# Nanobody design against a Micrococcales tautomerase family protein

The target is a tautomerase family protein from Micrococcales: MPHIRVDLHESHRPRMAEISSALHASLVEGLVMPDDDLFQIFTLHAEGELVFSPTFPEAERDDIIYIQVLASHGYTPELKQQMYAAMVKNMAAIGIRQDTLLVSIVEIDGANNWHSPAKPVAA

Starting nanobody, numbered sequentially along the chain: QVQLVETGGGLVQAGGSLRLSCAASGNIDNLFAMGWYRQAPGKQRELVAAINFQGNTNYADSVQGRFTISRDNAKNAVYLQMNSLTPEDTAVYFCNAALYDPESGFRLIHYWGQGTQVTVSS

Predicted structure:
Amino acid sequence: MPHIRVDLHESHRPRMAEISSALHASLVEGLVMPDDDLFQIFTLHAEGELVFSPTFPEAERDDIIYIQVLASHGYTPELKQQMYAAMVKNMAAIGIRQDTLLVSIVEIDGANNWHSPAKPVAA
Amino acid sequence: QVQLVETGGGLVQAGGSLRLSCAASGNIDNLFAMGWYRQAPGKQRELVAAINFQGNTNYADSVQGRFTISRDNAKNAVYLQMNSLTPEDTAVYFCNAALYDPESGFRLIHYWGQGTQVTVSS
Repeated sequence: MPHIRVDLHESHRPRMAEISSALHASLVEGLVMPDDDLFQIFTLHAEGELVFSPTFPEAERDDIIYIQVLASHGYTPELKQQMYAAMVKNMAAIGIRQDTLLVSIVEIDGANNWHSPAKPVAA
Repeated sequence: QVQLVETGGGLVQAGGSLRLSCAASGNIDNLFAMGWYRQAPGKQRELVAAINFQGNTNYADSVQGRFTISRDNAKNAVYLQMNSLTPEDTAVYFCNAALYDPESGFRLIHYWGQGTQVTVSS
């Protein structure tokens, strides 16, 4: 049950549904996530709150989208690479350049990852 | 404990087809996904195809449109239909099963087959 945290400029507010869909499709396509395993946090930032290099390491960016994927251990390096490729593809399809994306996977032990029971207990 | 048994490898001429099979035995109640990875001599392992418990699939770009992964839930098996084979497809193919850890629910535990050789002659 991965979730993603996305930090992006407030100018993206009108297109948040498109960005949400593109990122979810990328986890489904790349990590073979179940269709309904959808958990996302968006934090919109004012001018000056996102600090980034316009050129490092090799870019011409005037914007940044920071994407953190919090996931339990066990996704293979190959599946992770497929997820990155899917993000580039799906975000480009909605007009977001690959050099504006910074993606990290933060892996956690399953013992440190809890959720409420999957189904209510019948009364 | 899960054991994976691959069959269907062998020698084939370029342009030919092969079907790989992988049967899982043991407790697979928490199955997340099954799939195929391959490794050629002197190269890094690469993903070929994966299929999850909902039927969502992932294919490497190099095999898209030529290979098809499918699953038979009754037999706990996964298949890889490989069409239009080229010498670049020559590798050892490994079956993989990823299960959710019953103690955590989200950590994946992997099981691997012994591998089956696929050789595509020109």

None of these nanobodies has been made or tested, so all structures and effects on binding are predictions.

Design 1. The binder's arginine 107, in CDR3, is mutated to glutamate. The arginine rests against the target's His73. Predicted affinity rises, and this becomes the best design so far. Glu107 keeps that contact and adds the target's Ser72 and Gly110. The closer fit may outweigh the cost of placing a negative charge near the target's Asp109.

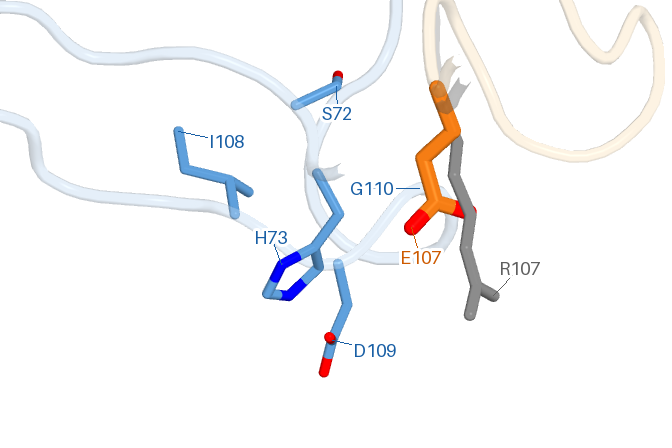
Arginine 107 to glutamate, with the old side chain in gray, the new one in orange and target residues, including Ser72, His73, Asp109 and Gly110, in blue. Dashes in these pictures mark polar contacts in a single prediction; the description keeps to bonds found in a majority of the models.

Design 2. With Glu107 carried forward, asparagine 58 in CDR2 is mutated to glutamate. The asparagine hydrogen-bonds to the target backbone at Glu29 and Gly30 and lies against Gln82. Predicted affinity falls sharply, and the complex cannot be modelled reliably. Glutamate is longer and cannot donate hydrogen bonds to backbone carbonyls, either of which could matter.

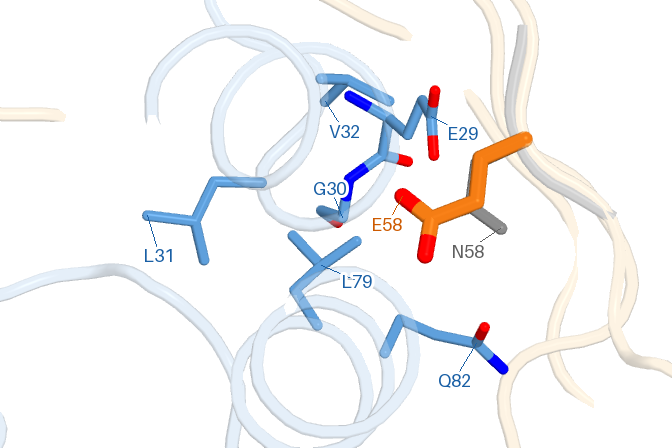
Asparagine 58 to glutamate, overlaid on the earlier pose, near the target's Glu29, Gly30 and Gln82.

Design 3. Asparagine 58, with its bonds to the target's Glu29 and Gly30, is now mutated to lysine. Again there is a large fall in predicted affinity and no dependable binding geometry. Since both charges fare badly, the site probably has trouble accommodating a long, charged side chain of either sign.

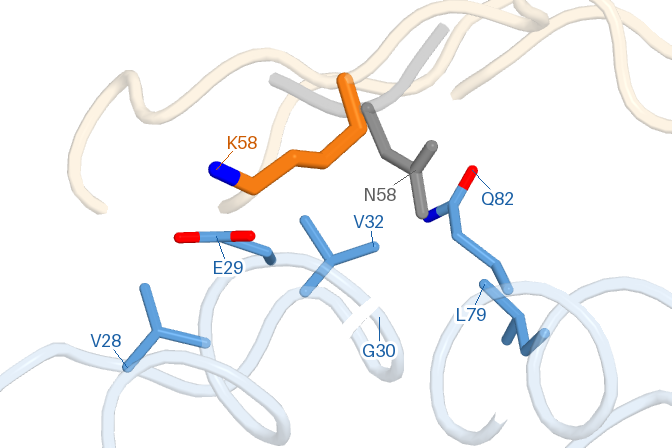
Asparagine 58 to lysine, near the target's Glu29, Gly30 and Gln82.

Design 4. Two mutations are combined: asparagine 52 to tyrosine in CDR2 and leucine 108 to tryptophan in CDR3. Asn52 touches the target's Val32 and bonds to its backbone. Leu108 forms a backbone-to-backbone hydrogen bond with the target's His73 and sits against Gly74 and Tyr75. Predicted affinity falls steeply. The nanobody's placement becomes uncertain, perhaps because the rings crowd close-fitting sites, but this design cannot separate their effects.

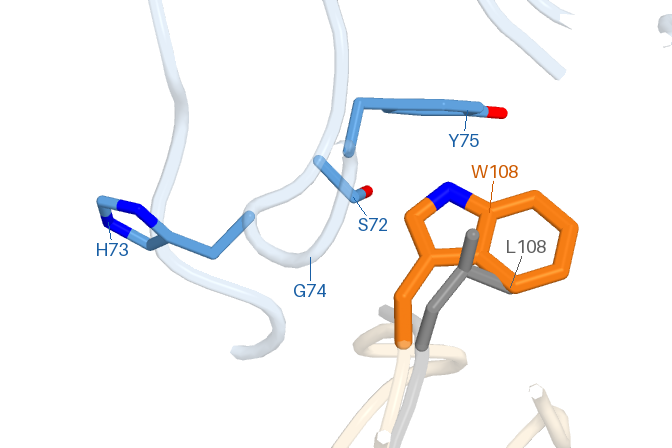
Leucine 108 to tryptophan, overlaid on the earlier pose, beside the target's His73, Gly74 and Tyr75.

Design 5. Leucine 108, which lies along the target's His73 to Tyr75, is mutated to phenylalanine. Predicted affinity falls far below that of the best design so far. Phe108 keeps the leucine's contacts, but the binder's Phe32 loses the target's Tyr75, and the binder's Gln54 loses its bond to Asp36. The larger ring may shift the nanobody on the surface.

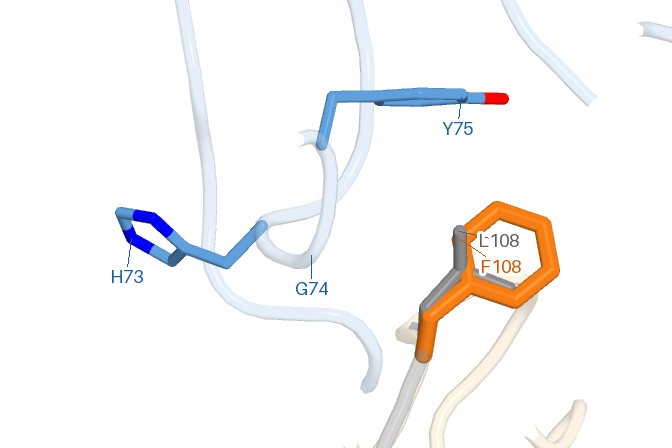
Leucine 108 to phenylalanine, beside the target's His73, Gly74 and Tyr75.

Design 6. In CDR2, asparagine 56 is mutated to tyrosine. The asparagine hydrogen-bonds to the target's Asp35 and to the backbone of Met33. The result is a large fall in predicted affinity. Tyr56 leans on the target's Val28 and Asp35 without making either bond, suggesting that packing is a poor substitute for polar pairing here.

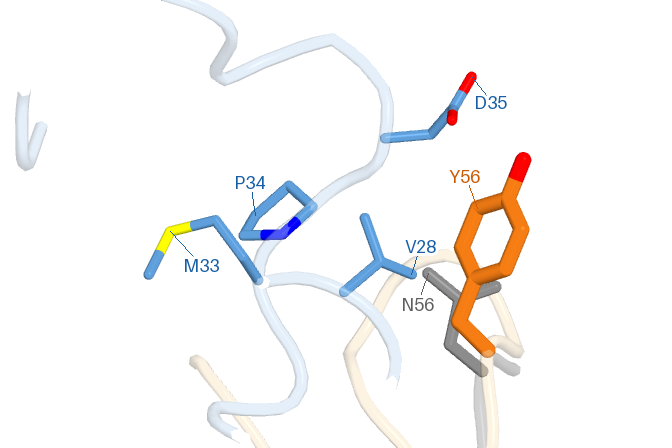
Asparagine 56 to tyrosine, near the target's Val28, Met33 and Asp35.

Design 7. The mutations are glutamine 54 to asparagine in CDR2 and glycine 105 to arginine in CDR3. Gln54 covers the target's Pro34 and hydrogen-bonds to Asp36 and the Asp35 backbone, while Gly105 only grazes the target's Gly110 and Asn113. Predicted affinity falls a long way. Arg105 lies against and bonds to the target's His115, but Asn54 makes no hydrogen bond to the target, and the binder's Phe32 leaves Pro34. Asparagine may be too short, though the arginine could also contribute to the fall.

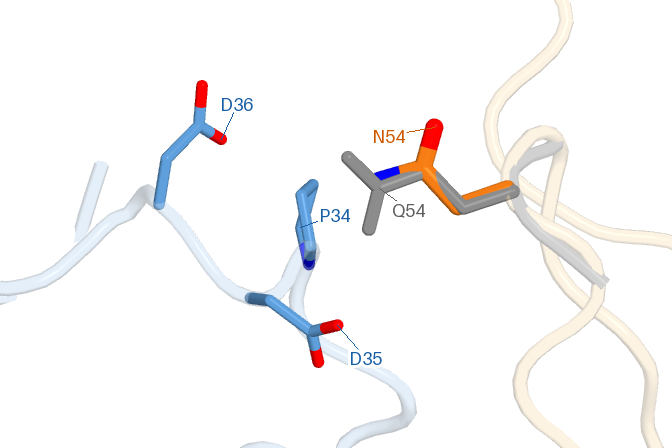
Glutamine 54 to asparagine, beside the target's Pro34, Asp35 and Asp36.

Design 8. Asparagine 58, which bonds to the target's Glu29 and Gly30 and touches Gln82, is mutated to threonine. Predicted affinity rises, and Thr58 joins Glu107 in the best design so far. The threonine gives up the Gly30 bond but keeps the one to Glu29, packs against the target's Val32 and bonds to Gln82. The backbone of the binder's Tyr59 also bonds to Gln82. A compact, neutral side chain offering both a hydroxyl and a methyl seems to suit this partly polar site.

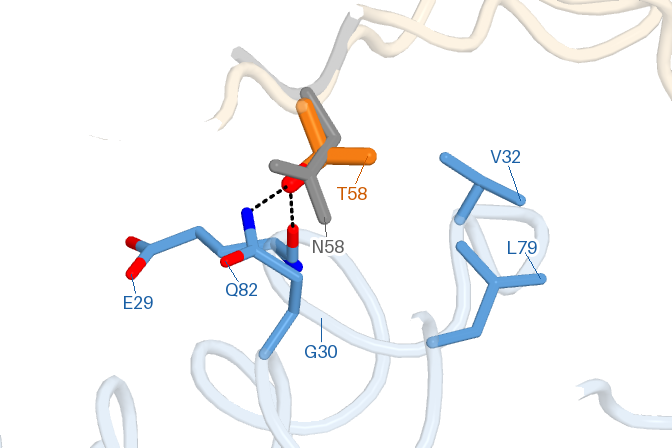
Asparagine 58 to threonine, among the target's Glu29, Gly30, Val32 and Gln82.

Design 9. This design pairs alanine 33 to proline in CDR1 with serine 104 to threonine in CDR3. Ala33 brushes the target's Val32, and Ser104 rests on its Gly110. Predicted affinity falls heavily. Pro33 packs against Val32, but Thr104 has no lasting contact. The binder's Phe32 trades the target's Val32 and Pro34 for Gly74. Proline may distort CDR1, although neither mutation is tried alone.

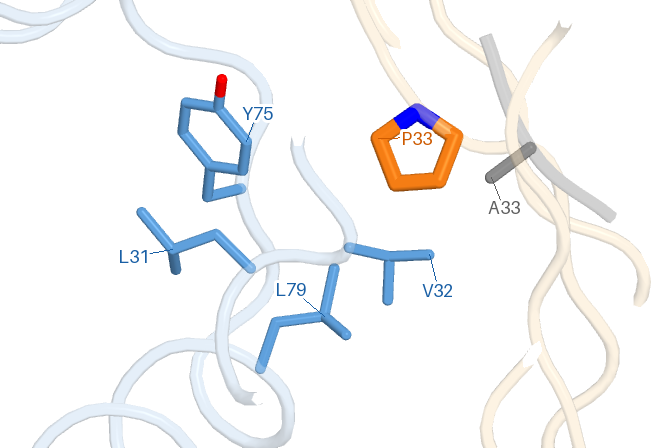
Alanine 33 to proline, near the target's Leu31, Val32, Tyr75 and Leu79.

Design 10. Here the mutations are alanine 33 to isoleucine and, in CDR2, phenylalanine 53 to tyrosine. Ala33 is only lightly in contact with the target's Val32, and Phe53 lies on its Pro34. The pair brings a rise in predicted affinity, and both are carried forward. Ile33 packs against Val32, while Tyr53 stays on Pro34. The binder's Phe32 shifts from Val32 to the target's Met33, and the binder's Gly105 gains a backbone bond to Ser72. Fuller hydrophobic packing is a plausible cause, but the gain cannot be assigned to either mutation.

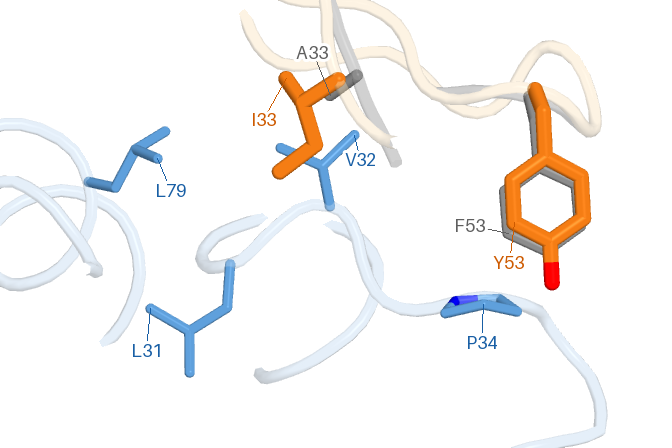
Alanine 33 to isoleucine and phenylalanine 53 to tyrosine, near the target's Val32 and Pro34.

Design 11. Neighbors in CDR3 change together: glutamate 107 to histidine and leucine 108 to asparagine. Glu107 touches the target's His73 and Gly110 and now bonds to the Gly110 backbone, while Leu108 lies along His73 to Tyr75. Predicted affinity falls substantially. Both new residues merely skim the target, and the backbone bond to His73 disappears. The binder's Phe32 and Asn52 also lose contacts, so loosening CDR3 may unsettle the other loops.

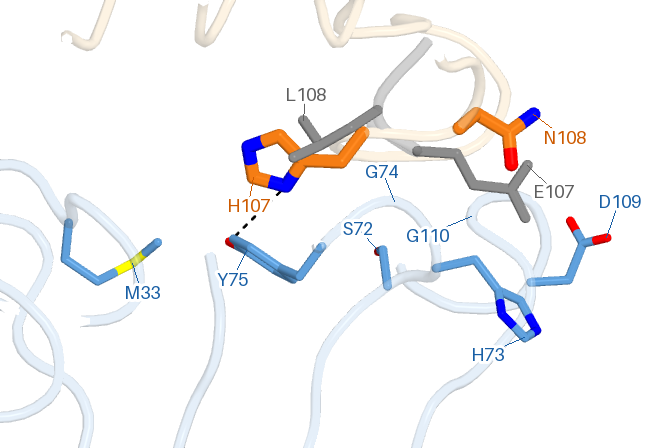
Glutamate 107 to histidine and leucine 108 to asparagine, near the target's His73, Gly74, Tyr75 and Gly110.

Design 12. Threonine 57 in CDR2, which scarcely reaches the target's Glu29 and Val32, is mutated to methionine. Predicted affinity holds about level, and Thr57 is retained. Methionine makes the same faint contacts, so this side chain probably contributes little.

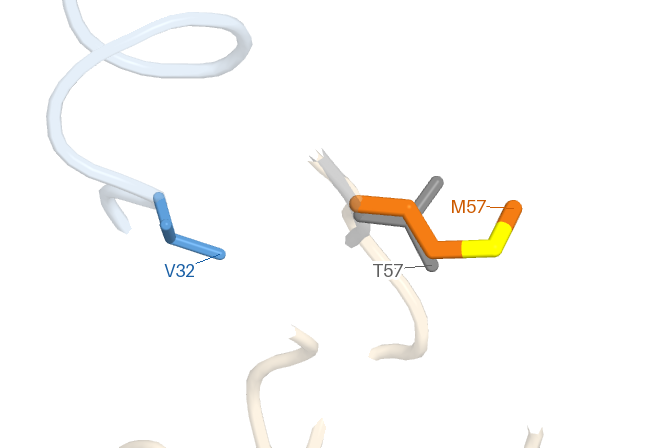
Threonine 57 to methionine, near the target's Val32.

Design 13. Glutamate 107, set against the target's His73 and Gly110 and close to Asp109, is mutated to aspartate. Predicted affinity is essentially unchanged, and Glu107 stays. Asp107 bonds to the target backbone at His73 and Gly110, and the binder's backbone bond to Ser72 passes from Gly105 to Phe106. Either acid appears able to engage this stretch despite the nearby negative charge.

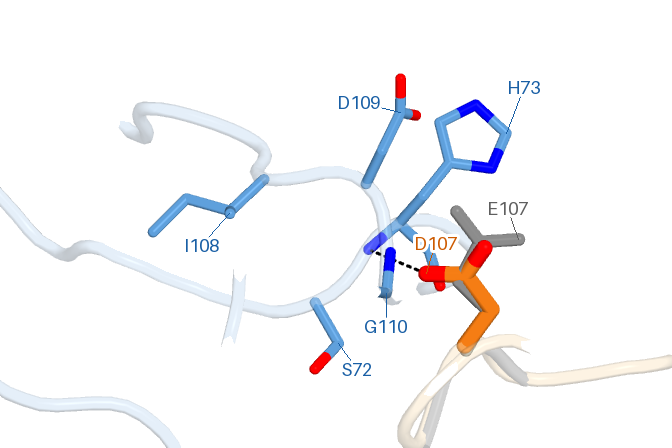
Glutamate 107 to aspartate, near the target's Ser72, His73, Asp109 and Gly110.

Design 14. The same glutamate 107, bonded to the target's Gly110 backbone, is mutated to tyrosine. A steep fall in predicted affinity follows. Tyr107 touches only the target's His73, as the original arginine does. The Ser72 bond moves just as it does with aspartate, so losing Gly110 is the likelier cause.

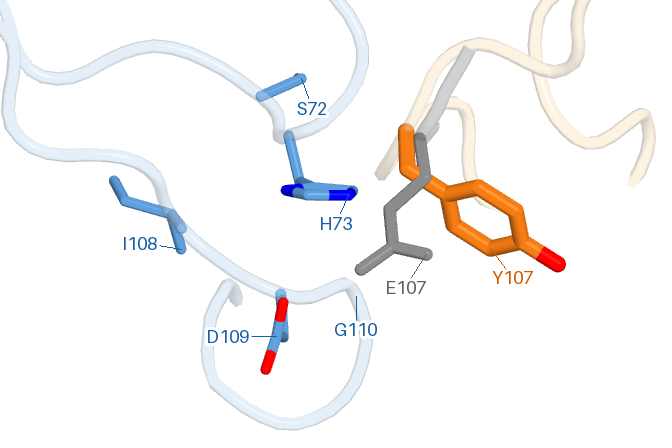
Glutamate 107 to tyrosine, near the target's Ser72, His73, Asp109 and Gly110.

Design 15. Asparagine 52 is mutated to tyrosine, this time alone. The asparagine touches the target's Val32 and bonds to the backbone of Val32 and Met33. Predicted affinity falls sharply, and the model finds no reliable placement. The ring probably cannot fit where the small amide meets the backbone, which could by itself account for design 4.

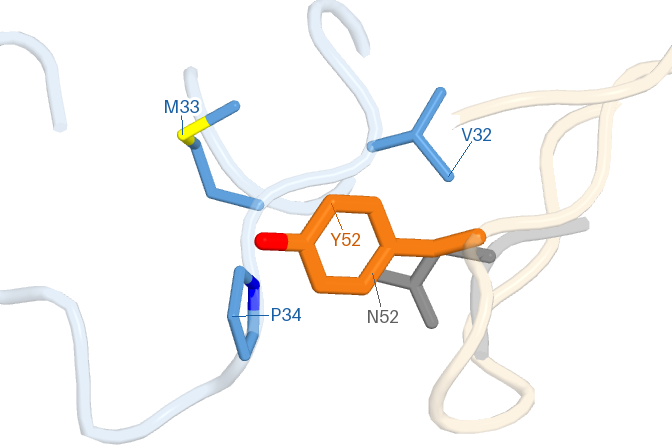
Asparagine 52 to tyrosine, beside the target's Val32, Met33 and Pro34.

The best overall is design 10, which carries Ile33, Tyr53, Thr58 and Glu107. Its predicted affinity is far above that of the starting nanobody, and its interface is modelled with confidence.

Final sequence: QVQLVETGGGLVQAGGSLRLSCAASGNIDNLFIMGWYRQAPGKQRELVAAINYQGNTTYADSVQGRFTISRDNAKNAVYLQMNSLTPEDTAVYFCNAALYDPESGFELIHYWGQGTQVTVSS

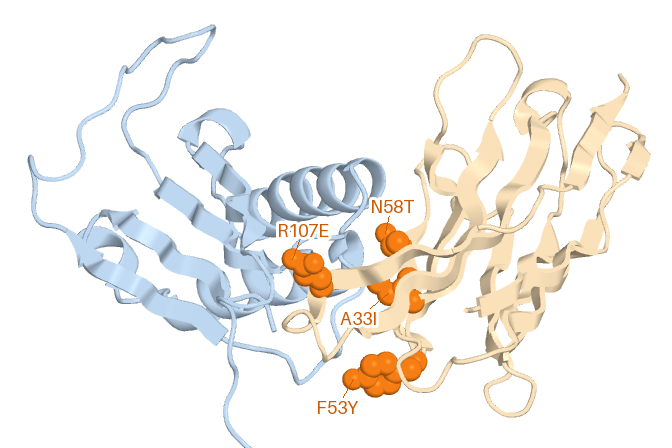
The final complex, with the target in pale blue, the binder in pale orange and side chains that differ from the start as orange spheres.

Along the target's Glu29 to Asp35, the predictions favor neutral hydrogen-bonding side chains on the binder: Asn52, Gln54, Asn56 and Thr58, the last also reaching the target's Gln82. Beside them, the binder's Phe32, Ile33 and Tyr53 supply hydrophobic cover for the target's Val32 to Pro34.

In CDR3, the predictions favor glutamate or aspartate at 107, bonded to the target's Gly110 backbone, and leucine at 108 along His73 to Tyr75. The binder's Tyr37, Arg45 and Leu47 hold the target's Thr76, Glu78, Leu79 and Gln82, with a salt bridge from Arg45 to Glu78, though these framework positions are never varied.

The predictions argue against tyrosine at binder positions 52, 56 and 107, phenylalanine at 108, and long charged side chains at 58. Proline at 33, asparagine at 54 and asparagine at 108 are also suspect, but each appears only alongside another mutation.